# A nanobody against an archaeal iron-molybdenum cofactor biosynthesis domain

A tyrosine flanked by a glutamate and a glycine marks the site studied here, placing an aromatic ring, a negative charge and an accessible backbone side by side in one loop. The target is an archaeal dinitrogenase iron-molybdenum cofactor biosynthesis domain-containing protein, possibly a single domain of it, and the binder is a nanobody (VHH). All structures and outcomes below are computed, and none has been checked by experiment.

Target sequence: MRVKIAIPVKDNEGLESVISDVFSRAKYFFIGELEKERLVESSIIENEYTSLEYGAGPLVIKMLKDKGVKVVATREIGMGASSLLKSYGIKRIQASEGTTVKELIKLIQREL

Starting binder sequence: EVQLVESGGGLVQAGGSLRLSCVASGITLANGYVAWYRQPPGNERDWVATIYRDQIVYADSVKGRFTVSRDNAKNTLYLQMNSLEPEDTATYYCWDNKGRIWGQGTLVTVSS

Folding the sequences together gives this model.
């Protein structure tokens, strides 16, 4: 069984990318597929909505849902975005400042 | 002068329907980010729905009952509201991200 995950990141540095301070206006998203205990596919995509000063959350979350994402790791998230994630069946995992994608994948695997 | 003008609000019984309009002048709504928000009496403004290019996203509370559309020839955003409930009572506002502008709002009252 594969689980698709998303992590908002500051940089395009693969597994060494650091979680973004923000969710909806993050510059990049790390997209990965987890199968049991390993990462089987990954990519980093640019967030096309980062320039929106208002309302990026719903668009980002719809994009992630359409990509089949089931788990996100975030630092902070607004209540509206949290409600949409829940309604789309996307699990949210709280992350700390400065955490790398590599570290977050381990955290997500523990929560699966 | 950039202006958004909402209309179509009024008093309606529960289960009824209303169609709201938001006419823009001084700015073009086509392909841009335009949204409906609502402010219930004594509460903060809540997001209702967004249209951005070909993407439409709804708040969970209105999904299946409300439909957003845009008429580019008339430079107008619409909100079709069906199966109205008393909790839909609010002043409805449109928002245009390009102009960073709100309309003055149109009051919708749903009686039981």
């Amino acid at each position: 069984m594969r689980v698709k995950i998303a992590i908002p990141v500051k940089d395009n540095e693969g597994l060494e990318s650091v979680i973004s301070d923000v969710f909806s206006r993050a510059k990049y998203f790390f997209i990965g597929e987890l199968e049991k205990e390993r990462l089987v596919e990954s990519s980093i995509i640019e967030n096309e909505y980062t320039s929106l000063e208002y309302g990026a959350g719903p668009l980002v979350i719809k994009m992630l849902k359409d990509k089949g994402v089931k788990v996100v790791a975030t630092r902070e998230i607004g209540m509206g975005a949290s409600s949409l994630l829940k309604s789309y069946g996307i699990k949210r995992i709280q992350a700390s400042e400065g955490t790398t994608v590599k570290e977050l994948i381990k955290l997500i695997q523990r929560e699966l | 002068e950039v202006q958004l003008v909402e209309s179509g609000g009024g008093l309606v019984q529960a289960g009824g329907s209303l169609r709201l309009s938001c006419v823009a002048s001084g700015i073009t709504l086509a392909n841009g980010y335009v949204a409906w928000y609502r402010q219930p009496p004594g509460n903060e403004r809540d997001w209702v729905a967004t249209i951005y290019r070909d993407q439409i996203v709804y708040a969970d509370s209105v999904k299946g009952r409300f439909t957003v559309s845009r008429d580019n020839a008339k430079n107008t955003l619409y909100l079709q509201m069906n199966s109205l409930e008393p909790e839909d009572t609010a002043t409805y506002y449109c928002w245009d991200n390009k102009g960073r502008i709100w309309g003055q709002g149109t009051l919708v009252t749903v009686s039981s």

Residues are numbered sequentially along each chain, without an antibody numbering scheme. The target's site comprises loop residues between Tyr49 and Gly55 and helical residues including Ala56, Pro58, Leu59, Lys62, Leu84 and Ser87. The binder meets it with all three complementarity-determining regions (CDRs) and part of its framework. Every change is made in the binder, and each variant is built on and compared with the running best, initially the starting design.

## The target loop and the CDRs facing it

Carrying p.Asn97Glu, the binder forms a weaker predicted interaction than the running best. Asn97, in CDR3, only grazes the target's Leu52, Glu53 and Tyr54, and the variant cannot be placed reliably. A long acidic side chain may sit poorly beside the target's own glutamate.

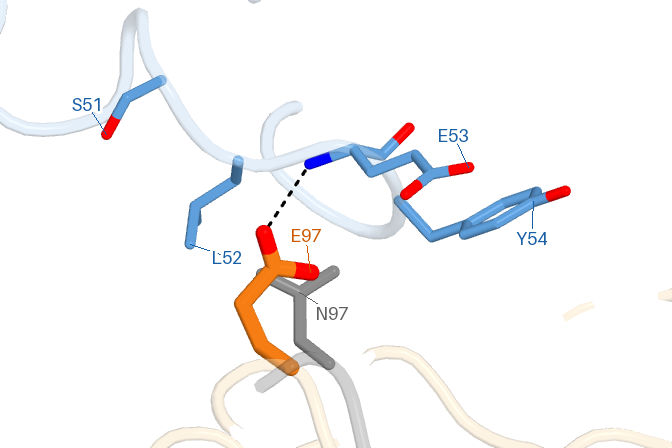
The p.Asn97Glu change near the target's Leu52, Glu53 and Tyr54, with the old side chain gray, the new one orange and target residues blue. Throughout, dashed lines are the polar contacts of just the one model drawn; the text goes by what most predictions agree on, which may be fewer bonds.

The variant combining p.Tyr33Phe in CDR1 with p.Arg53Tyr, p.Gln55Pro and p.Val57Ile in CDR2 is judged worse in predicted binding. In the running best, Tyr33 hydrogen-bonds to the target's Gly55 backbone and rests against Gly55 and Leu59. The binder's Arg53 brushes target Glu48, its Gln55 hydrogen-bonds to target Lys62, and its Val57 lies against target Pro58 and Lys62. Phenylalanine and proline cannot make those side-chain hydrogen bonds, but the variant's pose is uncertain and no single change can be blamed.

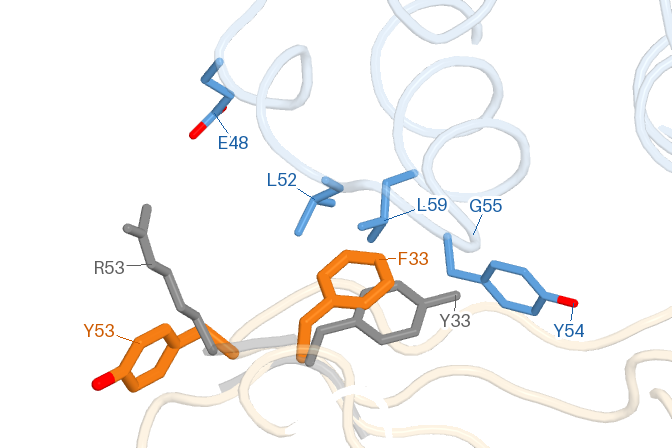
The p.Tyr33Phe and p.Arg53Tyr changes, laid onto the earlier design's pose, with the target's Glu48, Gly55 and Leu59.

The modelled interaction between the target and the p.Tyr33Lys variant suffers. No dependable arrangement replaces the tyrosine's contacts with the target's Gly55 and Leu59. Lysine plausibly brings a charge into largely nonpolar surroundings that cannot compensate it.

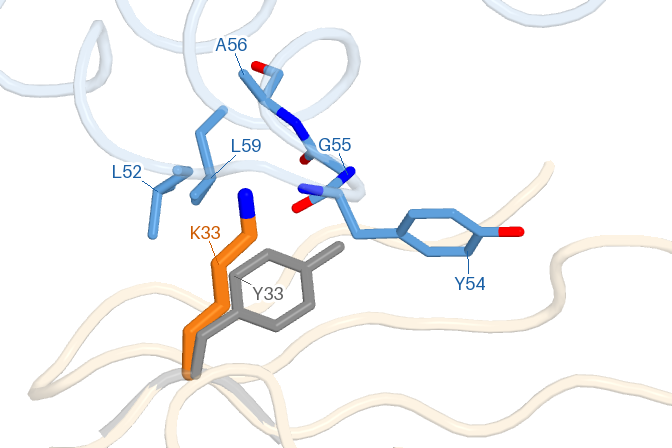
The p.Tyr33Lys change, laid onto the earlier design's pose, with the target's Leu52, Gly55 and Leu59.

The effect of p.Tyr33Asp is predicted to be unfavorable for binding. Again the complex is poorly defined. Aspartate is short and costly to strip of water, and the similar result with either charge suggests that this position prefers an uncharged side chain.

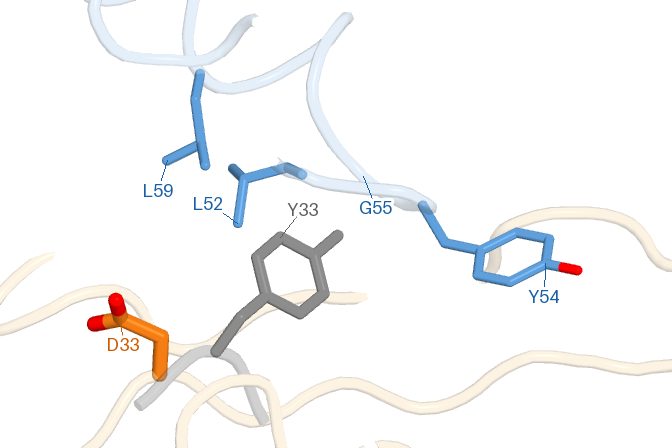
The p.Tyr33Asp change beside the target's Leu52, Tyr54, Gly55 and Leu59.

## CDR2 and its surroundings

The thing to know about p.Ile56Thr is that it leaves the predicted interaction about where it was. Ile56, in CDR2, has only a glancing contact with the target's Lys62, so a smaller, more polar residue may have little to disturb. The variant's pose is nevertheless unsettled, and the change is not kept.

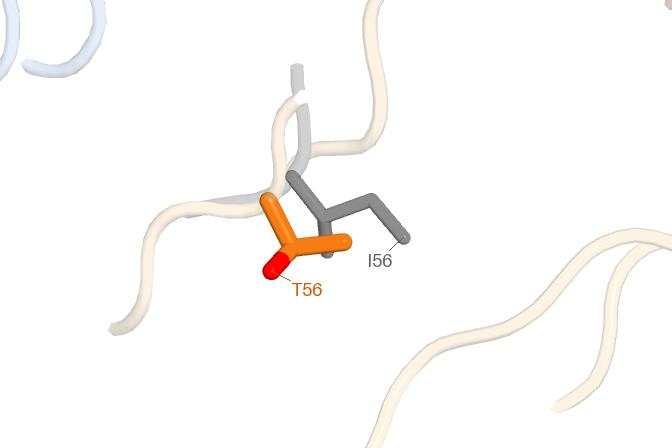
The p.Ile56Thr change, with no target residue close enough to be drawn.

With p.Tyr52Arg, the binder is expected to interact more weakly than the running best. The ring of Tyr52, in CDR2, lies against the target's Tyr49 and Leu59, whereas the arginine variant finds no reliable position. A flexible, charged side chain is probably a poor substitute on this aromatic and aliphatic surface.

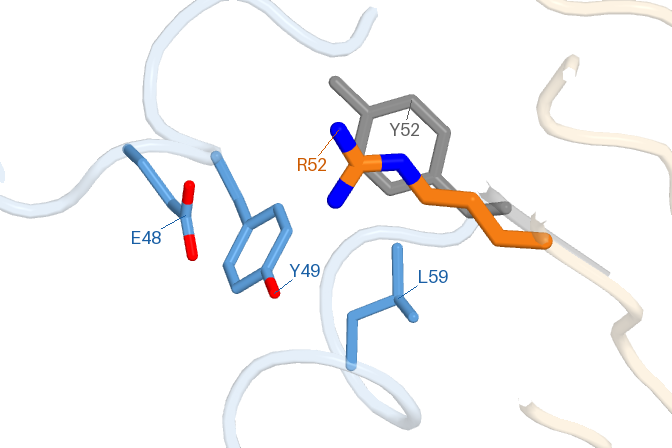
The p.Tyr52Arg change with the target's Glu48, Tyr49 and Leu59.

Set against the running best, the p.Val34Asn variant is judged better in predicted binding. Neither valine nor asparagine at this CDR1 position contacts the target consistently, although the binder's Val57 now also reaches target Leu59. The effect may be indirect, through how the binder's loops sit, but the contacts do not explain it. This variant becomes the running best.

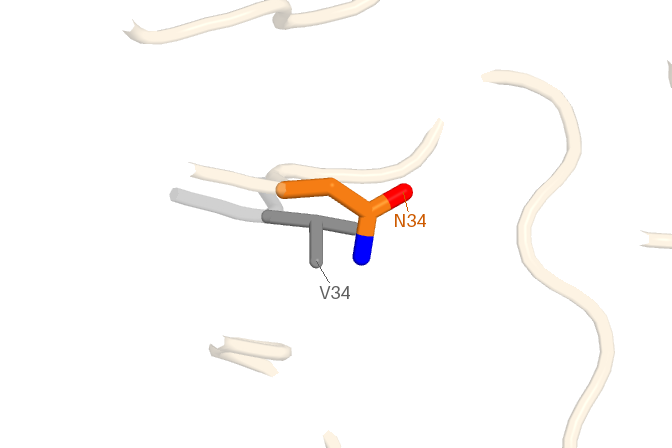
The p.Val34Asn change, with no target residue near enough to appear.

The computed interaction between the target and the p.Val57Gln variant suffers greatly. Val57 fits against the target's Pro58, Leu59 and Lys62, and with glutamine no convincing complex emerges. A compact hydrocarbon side chain probably suits this helical surface better than a longer one ending in an amide.

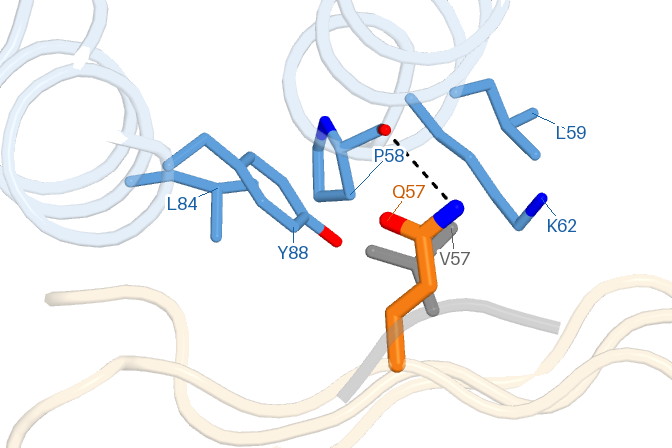
The p.Val57Gln change among the target's Pro58, Leu59, Lys62, Leu84 and Tyr88.

## CDR3 and the nonpolar patch beside the loop

Together, p.Thr28Ser, p.Arg53Lys, p.Asp54Ser and p.Arg100Lys have an unfavorable predicted effect on binding. Binder positions 28 and 54 stay clear of the target, and position 53 loses its faint contact with target Glu48. In CDR3, Arg100 forms a salt bridge with target Glu53, while Lys100 merely lies against it. The binder's Tyr33 gains contact with target Glu53 and hydrogen bonds to the backbone there and at Tyr54, but its Val57 leaves target Leu59 and its Asp60 leaves target Ser87. The losses may outweigh the gains, though the changes cannot be separated.

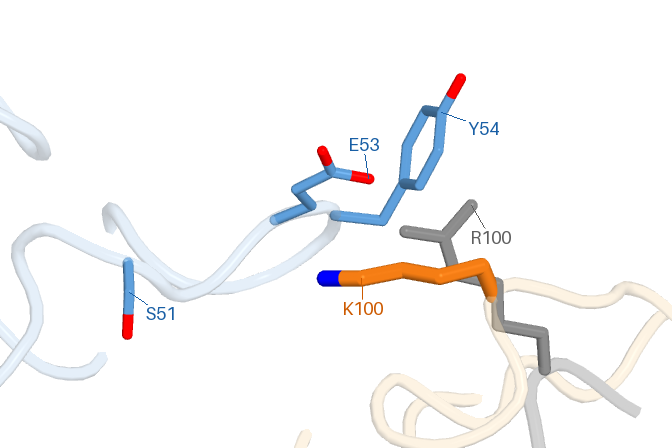
The p.Arg100Lys change near the target's Ser51, Glu53 and Tyr54.

The combination of p.Tyr52Leu, p.Ile56Leu, p.Tyr58Phe and p.Arg100Glu greatly weakens the predicted interaction. It removes the ring that meets the target's Tyr49 and Leu59, alters residues that skim target Lys62 and Leu84, and turns the salt-bridge partner of target Glu53 into a like charge. Repulsion is a reasonable suspect, but the variant has no trustworthy pose and the cause remains open.

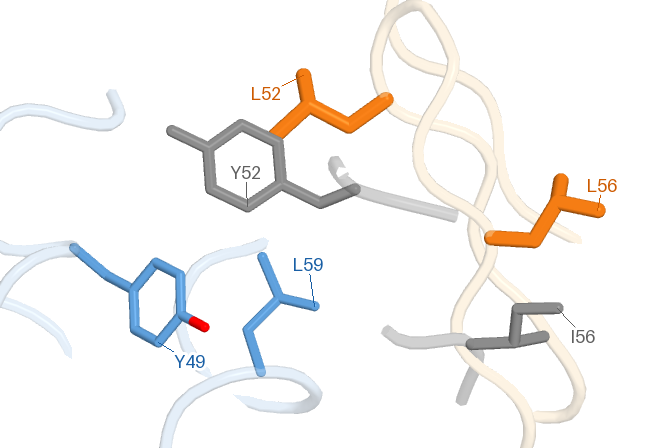
The p.Tyr52Leu and p.Ile56Leu changes with the target's Tyr49 and Leu59.

Carrying p.Arg100Tyr, the binder forms a modelled interaction weaker than that of the running best. Tyrosine has no positive charge with which to preserve the salt bridge to target Glu53. This may account for the result, although the variant's placement is too uncertain to confirm it.

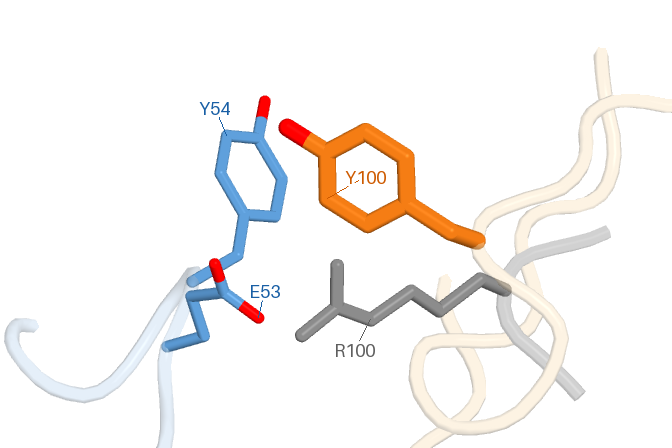
The p.Arg100Tyr change beside the target's Glu53 and Tyr54.

The p.Val57Tyr variant is judged far worse than the running best in predicted binding. Valine's fit against the target's Pro58, Leu59 and Lys62 gives way to an ill-defined complex. Glutamine and tyrosine are both longer and more polar than valine, so limited room, a need for nonpolar contact, or both could explain their results.

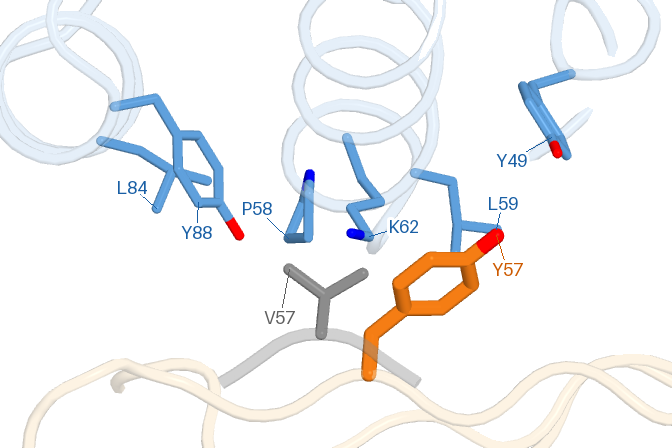
The p.Val57Tyr change with the target's Pro58, Leu59, Lys62 and Tyr88.

When p.Tyr33Phe, p.Tyr52Phe, p.Ile56Glu and p.Asn97Ser are combined, the predicted interaction suffers. Phe33 keeps the tyrosine's contacts with target Leu52, Gly55 and Leu59 and adds Ala56, but loses the hydrogen bond to Gly55. Phe52 adds target Leu52 to Tyr49 and Leu59, and Glu56, like isoleucine, scarcely reaches target Lys62. Asn97 hydrogen-bonds to the target's Tyr54 backbone in the running best, whereas Ser97 only brushes target Glu53.

Elsewhere, the binder's Trp47 and Trp102 gain contact with target Gly80 and Tyr54, respectively, while Arg100 loses its salt bridge. The added packing apparently does not repay the lost polar interactions.

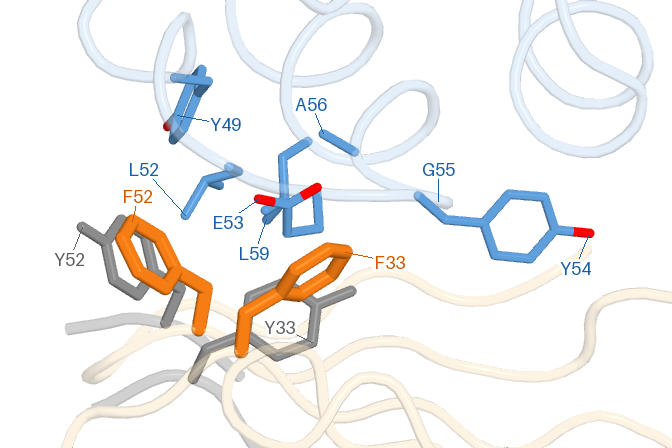
The p.Tyr33Phe and p.Tyr52Phe changes with the target's Tyr49, Leu52, Gly55, Ala56 and Leu59.

On its own, p.Arg100Lys is computed to be unfavorable for binding. The charge is preserved, yet the variant cannot be positioned with confidence. In this design, arginine's reach and broad guanidinium group may engage target Glu53 more readily than lysine's amine.

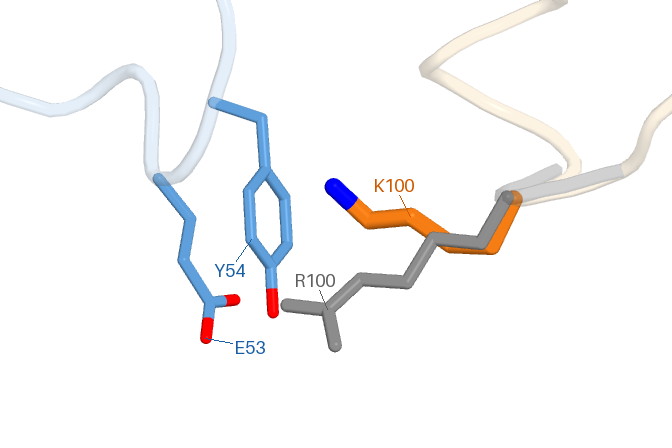
The p.Arg100Lys change, laid onto the earlier design's pose, with the target's Glu53 and Tyr54.

## The loop backbone and its neighbors

The thing to know about p.Tyr33Leu is that it strengthens the predicted interaction. Leucine keeps contact with target Leu52 and Gly55, trades Leu59 for Ala56, and gives up the hydrogen bond to Gly55. The binder's Tyr37, in the framework, and Thr50, in CDR2, now bond to that glycine's backbone instead. Its Trp47 gains target Gly80, while its Val57 loses target Leu59 and Lys62 and its Asp60 loses target Ser87.

A smaller nonpolar residue seems to let the target loop settle against new partners, without the charge that lysine or aspartate brings. This variant becomes the running best.

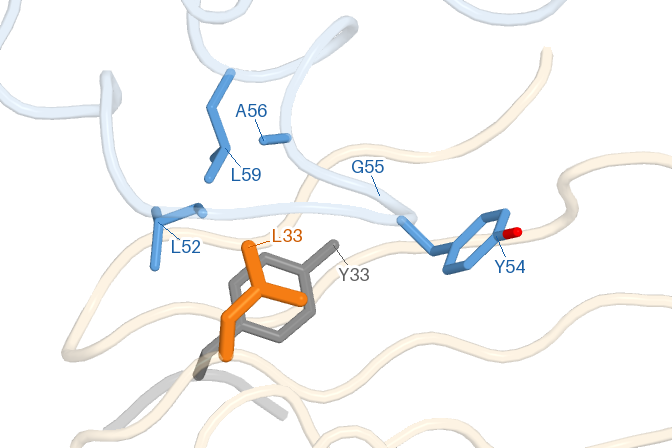
The p.Tyr33Leu change with the target's Leu52, Gly55, Ala56 and Leu59.

Carrying p.Arg53Lys, p.Gln55Ile, p.Asn97Asp and p.Arg100Lys, the binder forms a stronger predicted interaction than the running best. Lys53 drops arginine's slight contact with target Glu48. Gln55 rests on target Leu59 at this stage, and Ile55 extends that contact to Lys62, which the binder's Val57 also regains. Asp97 retains asparagine's contact with target Leu52 and its hydrogen bond to the Glu53 backbone, despite bringing a like charge close. Lys100 preserves both the packing and the salt bridge with target Glu53.

Broader nonpolar contact with the helix may help, but no change can be credited individually. Lysine at position 100, unfavorable alone earlier, and an acid at position 97 are evidently tolerated in this setting. All four changes pass into the running best.

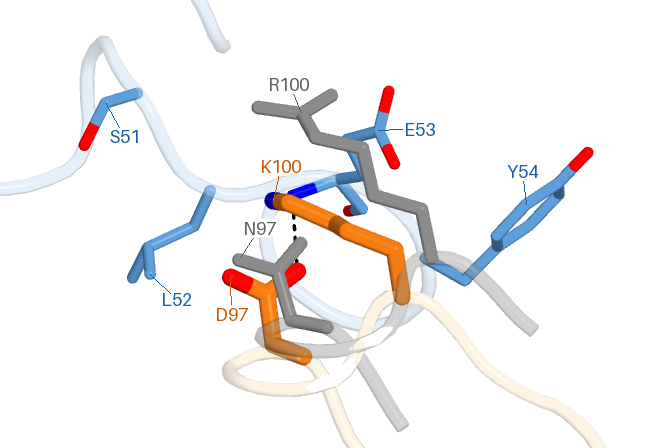
The p.Asn97Asp and p.Arg100Lys changes near the target's Leu52, Glu53 and Tyr54.

The variant with p.Leu33Tyr, p.Lys53Arg, p.Ile55Val and p.Asp97Asn is judged far worse in predicted binding. Where Leu33 meets target Leu52 and Ala56, Tyr33 meets Leu52, Gly55 and Leu59 and reclaims its hydrogen bond to Gly55. The binder's Tyr37 and Thr50 lose their bonds to that backbone, and Tyr37 also leaves target Tyr54. Val55 keeps target Leu59 but not Lys62, and Asn97 loses the backbone bond to target Glu53, only grazing Leu52 and Tyr54.

A new salt bridge from binder Arg53 to target Glu48 and renewed contact between binder Asp60 and target Ser87 do not compensate. The pattern fits tyrosine displacing the glycine's other partners, although the accompanying changes may contribute.

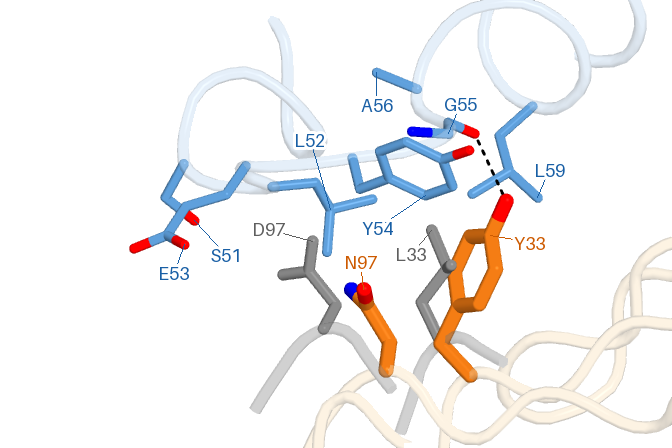
The p.Leu33Tyr and p.Asp97Asn changes with the target's Leu52, Glu53, Gly55 and Leu59.

The modelled interaction between the target and the p.Thr50Val variant suffers. Thr50 hydrogen-bonds to the target's Gly55 backbone and lies against Gly55 and Leu59, whereas valine contacts Pro58 and Leu59 without that bond. The binder's Trp95 gains target Glu53, but its Leu33, Tyr52 and Ile55 lose target Ala56, Leu52 and Lys62, respectively. Because valine and threonine are nearly the same shape, the hydroxyl probably helps hold the loop in place.

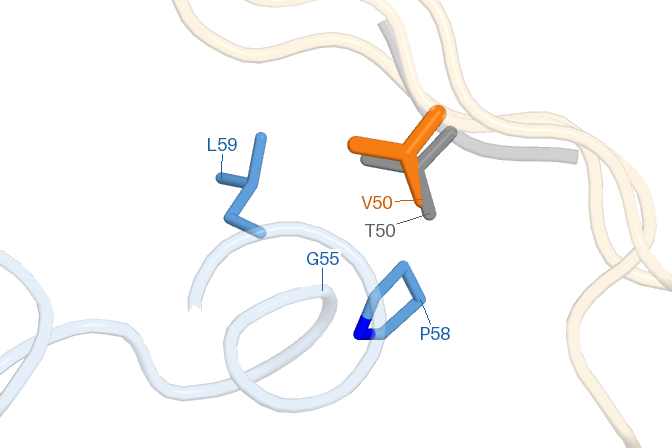
The p.Thr50Val change with the target's Gly55, Pro58 and Leu59.

## The complete interface

The best design overall carries p.Tyr33Leu, p.Val34Asn, p.Arg53Lys, p.Gln55Ile, p.Asn97Asp and p.Arg100Lys. Its predicted binding is far better than that of the starting design, and its interface is modelled with confidence.

Final binder sequence: EVQLVESGGGLVQAGGSLRLSCVASGITLANGLNAWYRQPPGNERDWVATIYKDIIVYADSVKGRFTVSRDNAKNTLYLQMNSLEPEDTATYYCWDDKGKIWGQGTLVTVSS

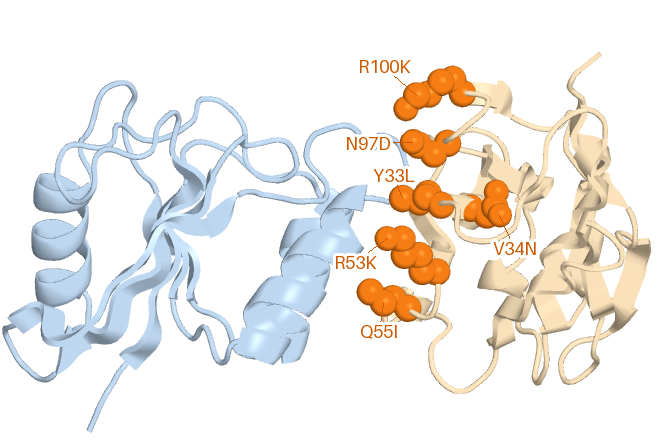
The whole final complex, with the target pale blue, the binder pale orange and the side chains that differ from the start as orange spheres.

## What the target wants from a binder

At the loop, the predictions favor hydrogen-bond partners for the target's Gly55 backbone, supplied by binder Tyr37 and Thr50, with a medium-sized nonpolar residue such as leucine at position 33. Target Tyr54 is met by the aromatic rings of binder Tyr37, Trp95 and Trp102. Target Glu53 favors a positive partner at position 100, with the choice of arginine or lysine apparently depending on the rest of the design, and its backbone bonds to binder Asp97.

Beyond the loop's tip, the predictions favor nonpolar contact: binder Tyr52 against target Tyr49, Leu52 and Leu59, and binder Ile55 and Val57 along the helix bearing Pro58, Leu59 and Lys62. The framework's Trp47 covers target Pro58 and Leu84, and its Asp60 hydrogen-bonds to target Ser87, though these and the rings around Tyr54 are never varied. Asparagine is favored over valine at binder position 34 despite making no steady contact.

The predictions argue against a charge at binder position 33, arginine at 52, long or bulky polar residues at 57, and removing either the hydroxyl at 50 or the positive charge at 100.